Engineer: The target is thiamine phosphate pyrophosphorylase from Flavobacteriaceae: MLVLISAERFIENEETQLKSILDNGLDVLHIRKPKASFEDLKHWLQSFEPVYRSKMVLHQHHELAKEFNLKGIHLTETFRLMLGETVEDYATSFKQENLTISTSYHQKELISKSSIFDYCFLSPVFSSISKTDYAGKLFQVQDVQQKVIALGGINSAKIPLIRKMGFSGGAVLGAVWMDEDPGQSFNKIQQQYESVFR

The starting nanobody, numbered sequentially along its chain, is: EVQLQASGGGLVQAGGSLRLSCAASGSNFRVLFMAWYRQSPGKERELVAKSIASFIYYADSVKGRFTISNDAAKNTVDLQMNSLKPEDTAVYYCNAFVKIFSGTSVRSTAVWGQGTQVTVSS

Predicted starting complex, target first:
């Protein structure tokens, strides 16, 4: 699967770019706004038509995923650890409303065998230019049975590498939003993804 | 550096009620969640109730009898225990997950209270 993660702040033109990307066949959009208030995120979601919202997975303010009938929710590593042994009780109410459940890991060995998660991110796969002391771990996941999506330093050139490493897909963030033309940047990644994973 | 102070335990007759209270104190911290655990003699510590934002969890053995409540402004969590049974006899521990700010660094950690004895006689 190919995933786009939103900019972490509300930025000008993001809505227009996201609508264009979704119109061109993106199926999974993760909304990660860690500093957004409930009201600001609710207002931002209201600016999208239901067809767009049905593709969205929320990282914060999970109750809005039920309210707007979104695609799913994502448990950050910190939030999953806070839930601890209650994670399945928490997730069950969302699964009963047909919402997908995903989470993040930073160590391959910690990936849960629980069926409650539809997929997970494993990060960082590659080094980030914006974090000088943050090195990619170059994970090999061919032996992992769970659906694992590569995150961290993913761009068009890395798509063949993540397939060889055994990932079920990639999640992109900086390659899109740090580019002068986010829509065009994503289109190149999507074309490469379709060539490599099809 | 972050300490949890629990109170409200004691001896009570079956069918009675108790209210446990726990307060977090220290410098330069923020509480992310608070919870109550208990440990009976010869048994492992078990989660009784947990409150994270708007999510509340109760163990099946206490549902409908116990109520957890938070006061984020005071960094306190209470456990109202009604219709107490002899099997509720245990040491009750409050637990918090906190962020600690030290200069420019931030870390997150669990903190445990000393425990308070609850004894329910038949």
């Amino acid at each position: 699967m190919l995933v786009l993660i939103s900019a972490e702040r509300f930025i000008e033109n993001e809505e227009t770019q996201l609508k264009s990307i979704l119109d061109n066949g993106l199926d999974v959009l993760h909304i990660r706004k860690p500093k957004a208030s409930f009201e600001d995120l609710k207002h931002w979601l209201q600016s999208f038509e239901p067809v767009y919202r049905s593709k969205m997975v929320l990282h914060q303010h999970h109750e809005l995923a039920k309210e707007f009938n979104l695609k799913g929710i994502h448990l950050t590593e910190t939030f999953r650890l806070m839930l601890g042994e209650t994670v399945e009780d928490y997730a069950t109410s969302f699964k009963q409303e047909n919402l997908t459940i995903s989470t993040s890991y930073h160590q391959k060995e910690l990936i849960s065998k629980s069926s409650i998660f539809d997929y997970c991110f494993l990060s960082p796969v590659f080094s980030s230019i914006s974090k000088t002391d943050y090195a990619g771990k170059l994970f090999q996941v061919q032996d992992v049975q769970q659906k694992v999506i590569a995150l961290g330093g993913i761009n068009s050139a890395k798509i063949p590498l993540i397939r060889k490493m055994g990932f079920s897909g990639g999640a992109v963030l900086g390659a899109v939003w740090m580019d002068e033309d986010p829509g065009q940047s994503f289109n190149k990644i999507q074309q490469q993804y379709e060539s490599v994973f099809r | 550096e972050v300490q949890l102070q629990a109170s409200g335990g004691g001896l009570v007759q079956a069918g009675g009620s108790l209210r446990l209270s726990c307060a977090a104190s220290g410098s330069n911290f923020r509480v992310l969640f608070m919870a109550w655990y208990r440990q009976s003699p010869g048994k492992e510590r078990e989660l009784v109730a947990k409150s994270i934002a708007s999510f509340i969890y109760y163990a099946d053995s206490v549902k409908g009898r116990f109520t957890i409540s938070n006061d984020a402004a005071k960094n306190t969590v209470d456990l109202q225990m009604n219709s107490l049974k002899p099997e509720d006899t245990a040491v009750y521990y409050c637990n918090a997950f906190v962020k600690i700010f030290s200069g420019t660094s931030v870390r997150s950690t669990a903190v445990w209270g000393q425990g308070t004895q609850v004894t329910v006689s038949s």

Analyst: Every structure and binding outcome here is computed rather than measured.

Engineer: With valine in place of Ile52 and glutamate in place of Phe55, how does the binder compare with the starting design, our template?

Analyst: It is predicted to bind far worse. In the template's CDR2, Ile52 rests against target Met82 and Leu83, and Phe55 against target Leu83, Thr86 and Tyr90. The variant has no reliable bound arrangement. Shrinking a hydrophobic side chain and placing a charge beside it may spoil that packing, though the effects can't be separated.

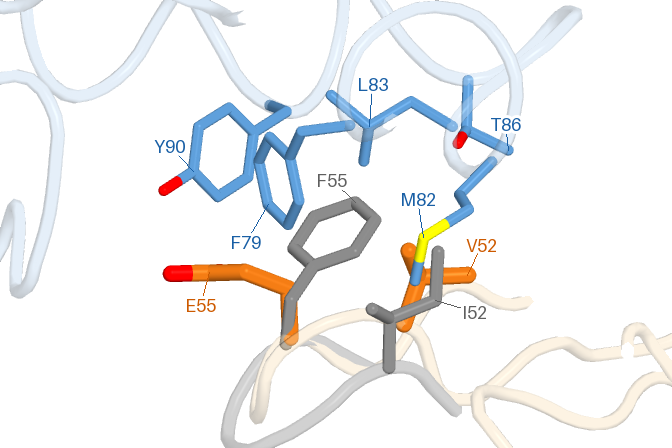
Valine in place of Ile52 and glutamate in place of Phe55, overlaid on the template's pose, with old side chains gray, new ones orange and target residues, including Met82, Leu83 and Tyr90, blue. Here and below, any dashes link polar atoms that lie close in one sampled model; some don't hold up in repeat predictions, and the text doesn't count them.

Engineer: Does it bind more or less avidly with tryptophan in place of Phe33 and tyrosine in place of Lys50?

Analyst: Far less avidly, by prediction. Phe33 in CDR1 lies against target Met82, while Lys50 in CDR2 hydrogen-bonds to the backbone of target Met82 and Leu83. Bulkier replacements could crowd that spot, but the variant can't be placed with confidence.

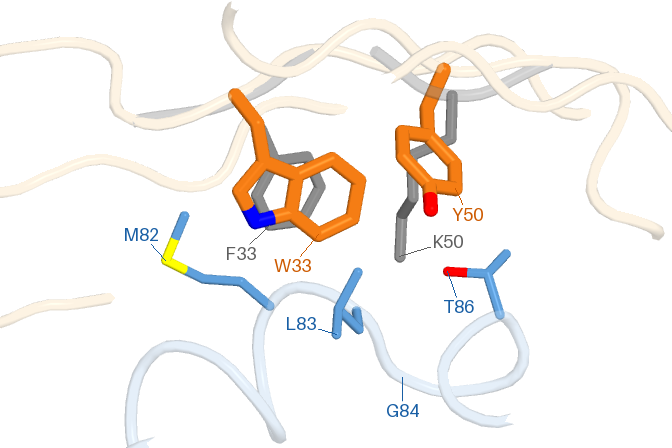
Tryptophan in place of Phe33 and tyrosine in place of Lys50, overlaid on the template's pose beside target Met82 and Leu83.

Engineer: Would tryptophan in place of Phe33 alone tighten or loosen the grip?

Analyst: Loosen it greatly, in the model. Even with Lys50 retained, no dependable pose emerges. The space that phenylalanine occupies beside target Met82 may not accommodate tryptophan's fused rings.

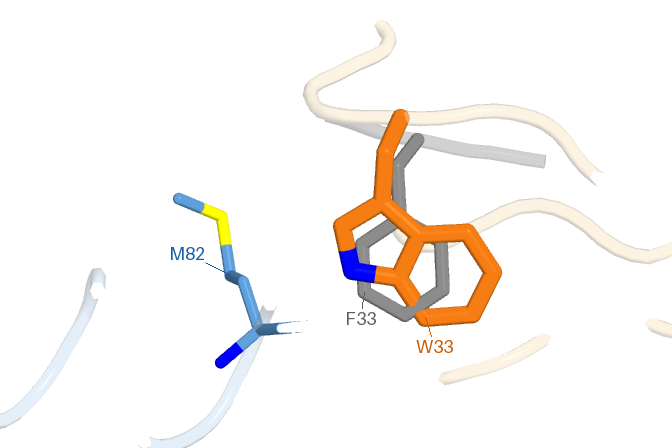
Tryptophan in place of Phe33, beside target Met82.

Engineer: Tell me if isoleucine in place of Tyr57, with tyrosine in place of Phe97, compromises binding.

Analyst: Yes, predicted binding suffers badly. Tyr57 in CDR2 covers target Thr86 and Asp89, and Phe97 in CDR3 meets target Met82. The variant's contacts are uncertain. Trading a flat ring for a branched chain could cost packing, or the added hydroxyl could fit poorly near methionine.

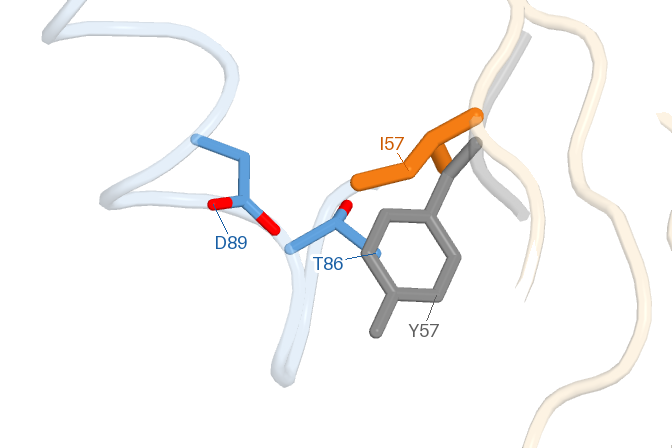
Isoleucine in place of Tyr57, beside target Thr86 and Asp89.

Engineer: Is the variant with tyrosine in place of Phe33 and glycine in place of Ala53 a stronger binder?

Analyst: Yes, it is predicted to be stronger, and it becomes the template. Tyr33 keeps an aromatic ring against target Met82. Position 53 in CDR2 has no lasting target contact before or after. Glycine might let the loop settle differently, but the contacts don't explain the gain or assign it to either edit.

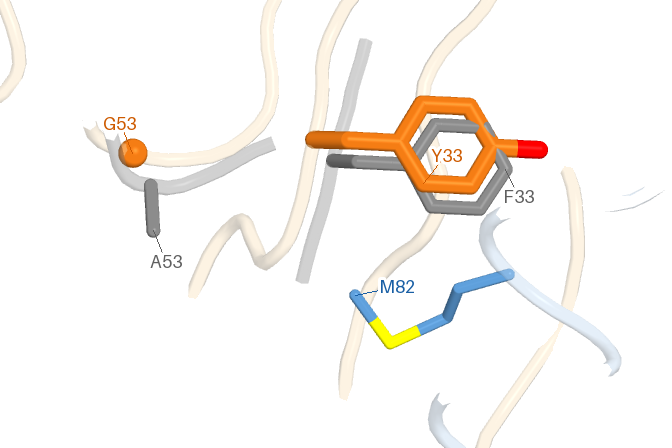
Tyrosine in place of Phe33 and glycine in place of Ala53, with target Met82.

Engineer: How does leucine in place of Ile52 change affinity?

Analyst: Predicted affinity falls sharply. Isoleucine nestles against target Met82 and Leu83, whereas the leucine variant finds no convincing fit. These side chains are equally large but branch differently, so shape seems to matter beyond hydrophobicity.

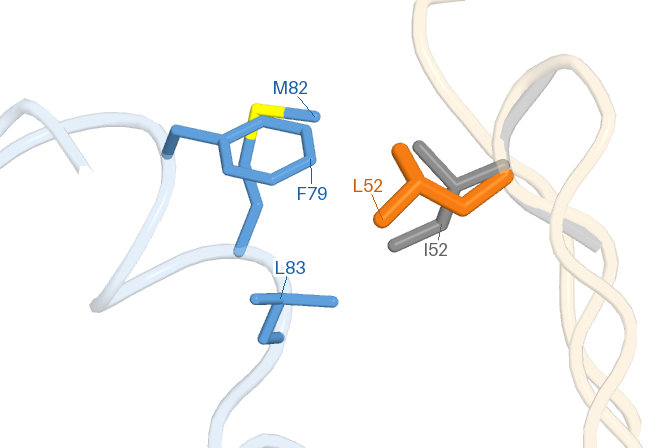
Leucine in place of Ile52, overlaid on the template's pose beside target Phe79, Met82 and Leu83.

Engineer: With asparagine in place of Ser108, how does binding compare with the template's?

Analyst: It is predicted to be better, so the edit joins the template. Ser108 in CDR3 has no consistent target contact, and asparagine just grazes target Thr78. Its longer polar side chain may supply the reach, though so faint a contact is a thin explanation.

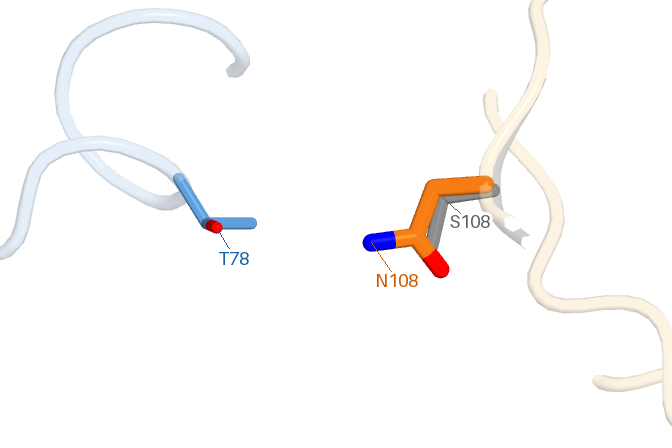
Asparagine in place of Ser108, near target Thr78.

Engineer: Is binding more or less avid with leucine in place of Lys50 and glutamate in place of Phe55?

Analyst: Much less avid, as modelled, with no trustworthy pose. Leucine's side chain cannot make lysine's hydrogen bonds to the target backbone. Phe55 in this template touches target Asp89 as well as Leu83, Thr86 and Tyr90, so glutamate might both lose packing and meet a like charge.

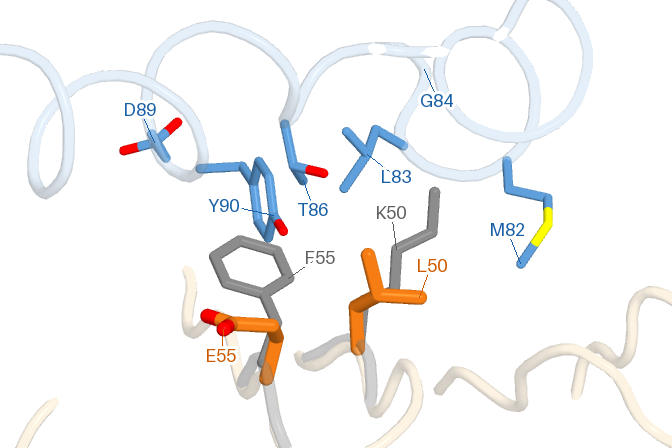
Leucine in place of Lys50 and glutamate in place of Phe55, overlaid on the template's pose beside target Met82, Leu83, Asp89 and Tyr90.

Engineer: Would arginine in place of Lys50 tighten or loosen the grip?

Analyst: The predicted grip loosens greatly, and the binder's placement becomes uncertain. Arginine keeps the positive charge, so charge alone appears insufficient. Lysine's compact tip may reach the backbone carbonyls of target Met82 and Leu83 in a way that arginine's broad, flat end cannot.

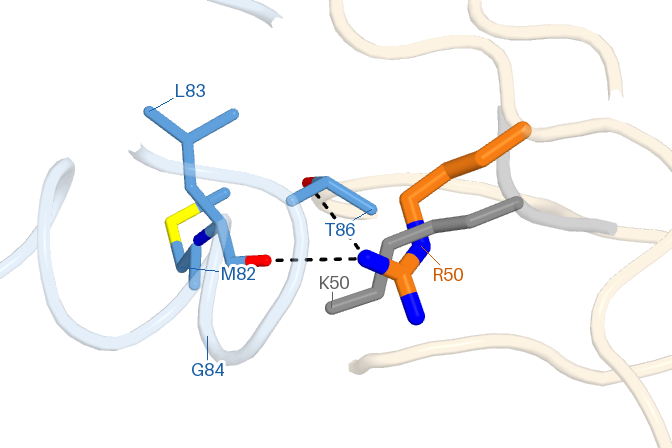
Arginine in place of Lys50, beside target Met82, Leu83, Gly84 and Thr86.

Engineer: Tell me if isoleucine in place of Tyr33, with tryptophan in place of Ile52, compromises binding.

Analyst: Yes, severely, according to the prediction. Both original residues press on target Met82, with Ile52 also reaching target Leu83, and the variant has no credible pose. Removing a ring at 33 while adding bulk at 52 may distort the surface that receives those target side chains.

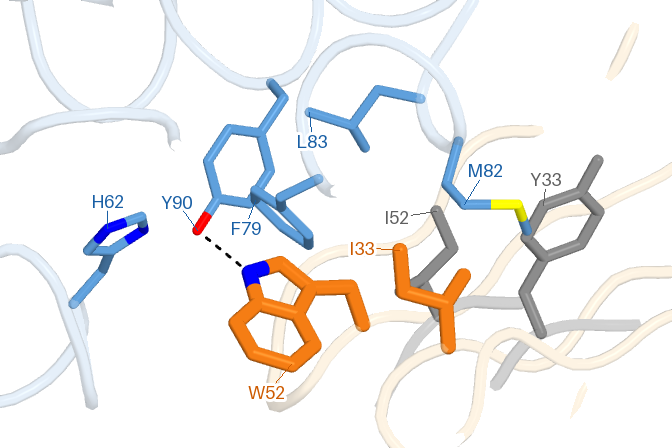
Isoleucine in place of Tyr33 and tryptophan in place of Ile52, with target His62, Phe79, Met82, Leu83 and Tyr90.

Engineer: Is the binder stronger with lysine in place of Tyr33 and asparagine in place of Phe97?

Analyst: No, it is predicted to be weaker. Both new side chains still meet target Met82, and binder Lys50 gains contact with target Thr86. Polar replacements probably suit methionine less well than aromatic faces do, so keeping a contact need not preserve its value.

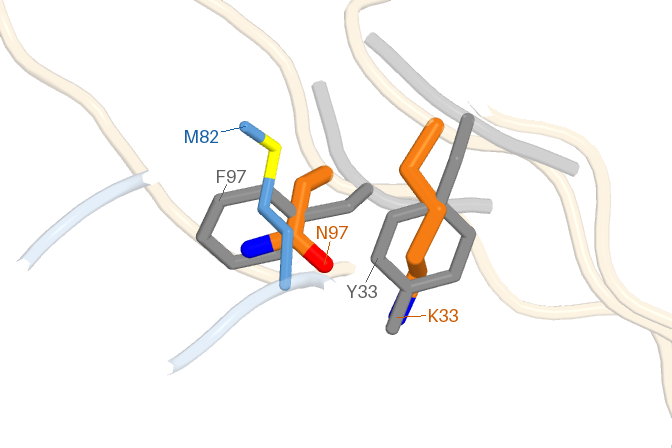
Lysine in place of Tyr33 and asparagine in place of Phe97, beside target Met82.

Engineer: How do valine in place of Ile52 and methionine in place of Phe55 change affinity?

Analyst: They lower predicted affinity steeply, leaving no well-defined complex. Both are hydrophobic, but valine offers less surface to target Met82 and Leu83, and flexible methionine lacks the ring that lies against target Leu83 and Tyr90. Either could be responsible.

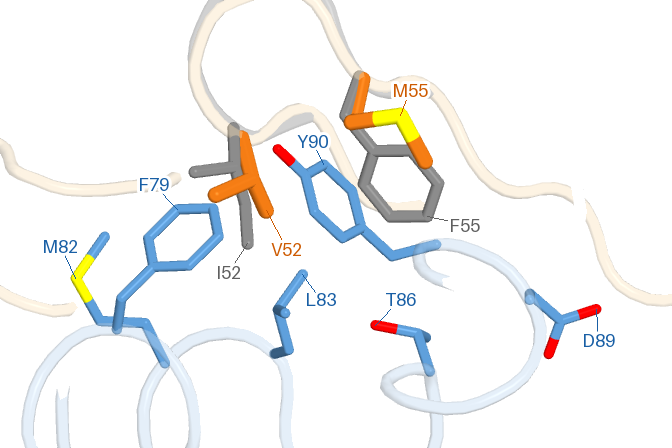
Valine in place of Ile52 and methionine in place of Phe55, overlaid on the template's pose beside target Met82, Leu83 and Tyr90.

Engineer: With proline in place of Lys50, how does the binder compare with the template?

Analyst: It is expected to bind far worse, and where it sits on the target is unclear. Proline has no side-chain donor to replace lysine's hydrogen bonds to the backbone of target Met82 and Leu83. Its ring also constrains the binder's own backbone, which could disturb the rest of CDR2.

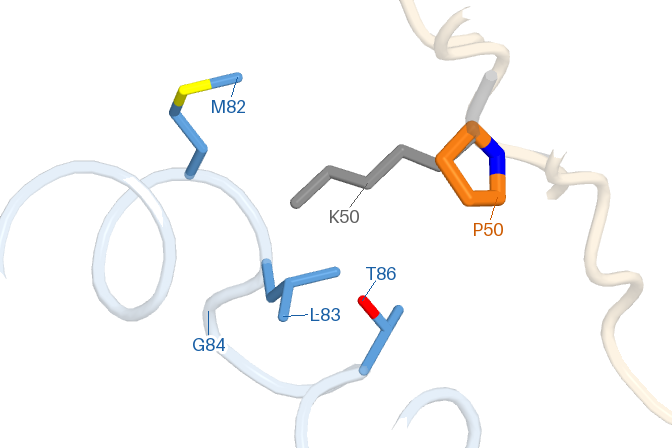
Proline in place of Lys50, overlaid on the template's pose beside target Met82, Leu83, Gly84 and Thr86.

Engineer: Does it bind more or less avidly with tyrosine in place of Phe55 and glycine in place of Phe97?

Analyst: More avidly in the model, and both edits enter the template. Tyr55 retains packing against target Leu83, Thr86 and Tyr90, and adds hydrogen bonds to target Asp89 and the Thr86 backbone. Gly97 gives up the contact with target Met82. The new hydroxyl plausibly drives the gain by satisfying the polar edge of this patch, but the round doesn't isolate it.

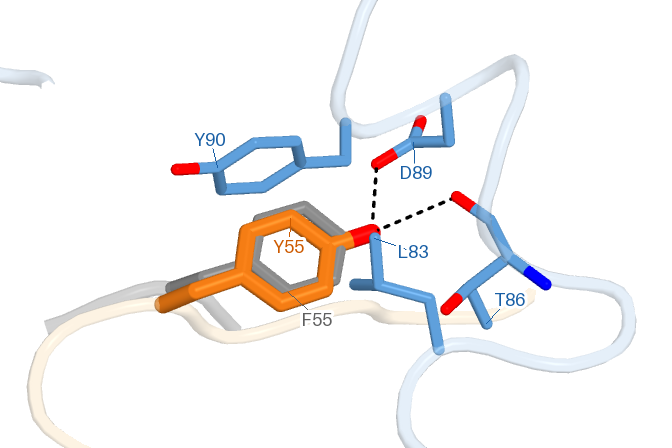
Tyrosine in place of Phe55, beside target Leu83, Thr86, Asp89 and Tyr90.

Engineer: Would leucine in place of Ile52, with phenylalanine in place of Tyr55, tighten or loosen the grip?

Analyst: Loosen it considerably, by prediction. Leucine still meets target Met82 and Leu83 and also reaches target Phe79. Phenylalanine keeps the ring packing but loses the hydrogen bonds to target Asp89 and the Thr86 backbone. The missing hydroxyl may contribute, although leucine alone is very costly in an earlier round and could account for much of the drop.

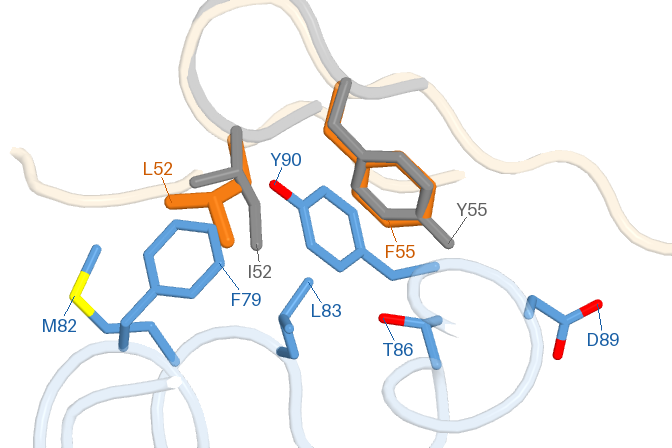
Leucine in place of Ile52 and phenylalanine in place of Tyr55, with target Phe79, Met82, Leu83, Thr86, Asp89 and Tyr90.

Engineer: Tell me if serine in place of Leu32, with isoleucine in place of Tyr33, compromises binding.

Analyst: Yes, computed binding is much weaker. In the template, both CDR1 residues lean on target Met82. Serine loses that contact, while isoleucine keeps it without an aromatic face. Together they probably leave the methionine less snugly enclosed, though neither edit's share is known.

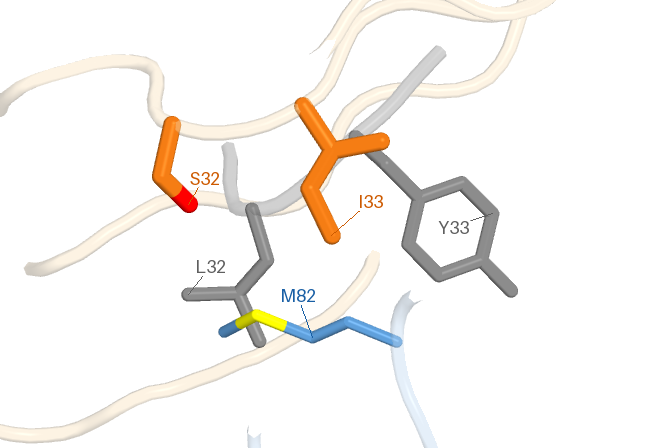
Serine in place of Leu32 and isoleucine in place of Tyr33, beside target Met82.

Engineer: Is the variant with threonine in place of Ser54 a stronger binder?

Analyst: No, it is predicted to be about equivalent, so the template keeps serine. Neither residue at this CDR2 position makes sustained contact with the target, and threonine's extra methyl group presumably has little to act on.

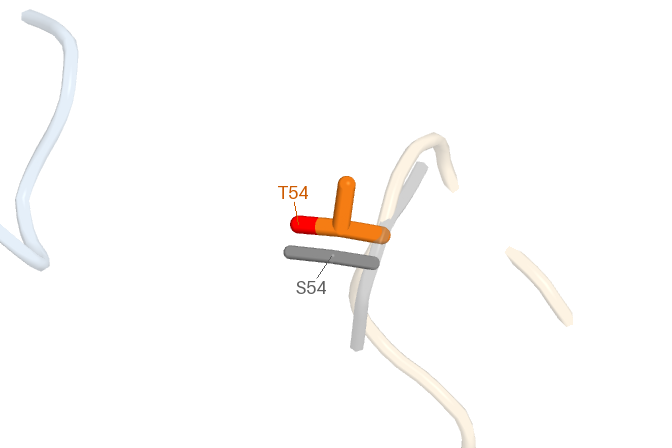
Threonine in place of Ser54, with no target residue close enough to be drawn.

Engineer: Which design is best overall?

Analyst: The current template, which carries tyrosine in place of Phe33, glycine in place of Ala53, tyrosine in place of Phe55, glycine in place of Phe97 and asparagine in place of Ser108. It is predicted to bind far better than the starting design, with moderate confidence in the modelled interface.

Its sequence is: EVQLQASGGGLVQAGGSLRLSCAASGSNFRVLYMAWYRQSPGKERELVAKSIGSYIYYADSVKGRFTISNDAAKNTVDLQMNSLKPEDTAVYYCNAGVKIFSGTSVRNTAVWGQGTQVTVSS

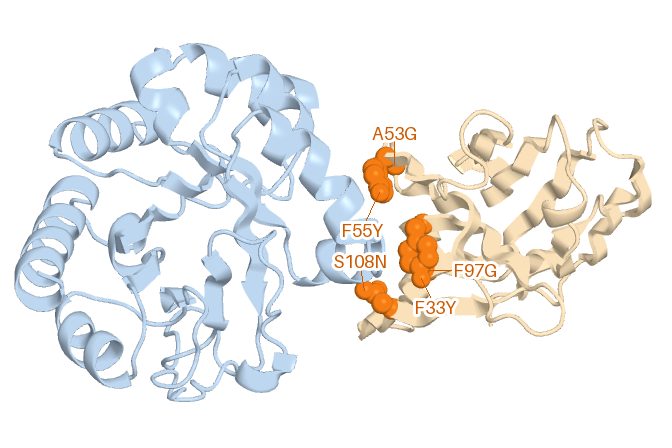
The whole final complex, with the target pale blue, the binder pale orange and the side chains that differ from the start as orange spheres.

Engineer: What does this target want from a binder?

Analyst: The predictions favor a close hydrophobic fit around target Met82 and Leu83, bordered by hydrogen bonds. On the binder, that means leucine at 32, a single aromatic ring at 33 and isoleucine's particular shape at 52, with Lys50 bonding to the target backbone. At 55 they favor tyrosine, whose ring covers target Leu83 and Tyr90 and which hydrogen-bonds to target Thr86 and Asp89. Binder Tyr57 also lies against those last two residues, and framework Leu47 meets target Glu85. Asparagine at binder position 108 helps, and the ring at 97 appears dispensable, at least alongside Tyr55.

They argue most directly against tryptophan at 33, arginine or proline at 50, and leucine at 52. Every variant that alters Lys50 or Ile52 fares far worse in the model. Shrinking Leu32 or removing the ring at 33, 55 or 57 is also disfavored, though that evidence comes only from paired edits.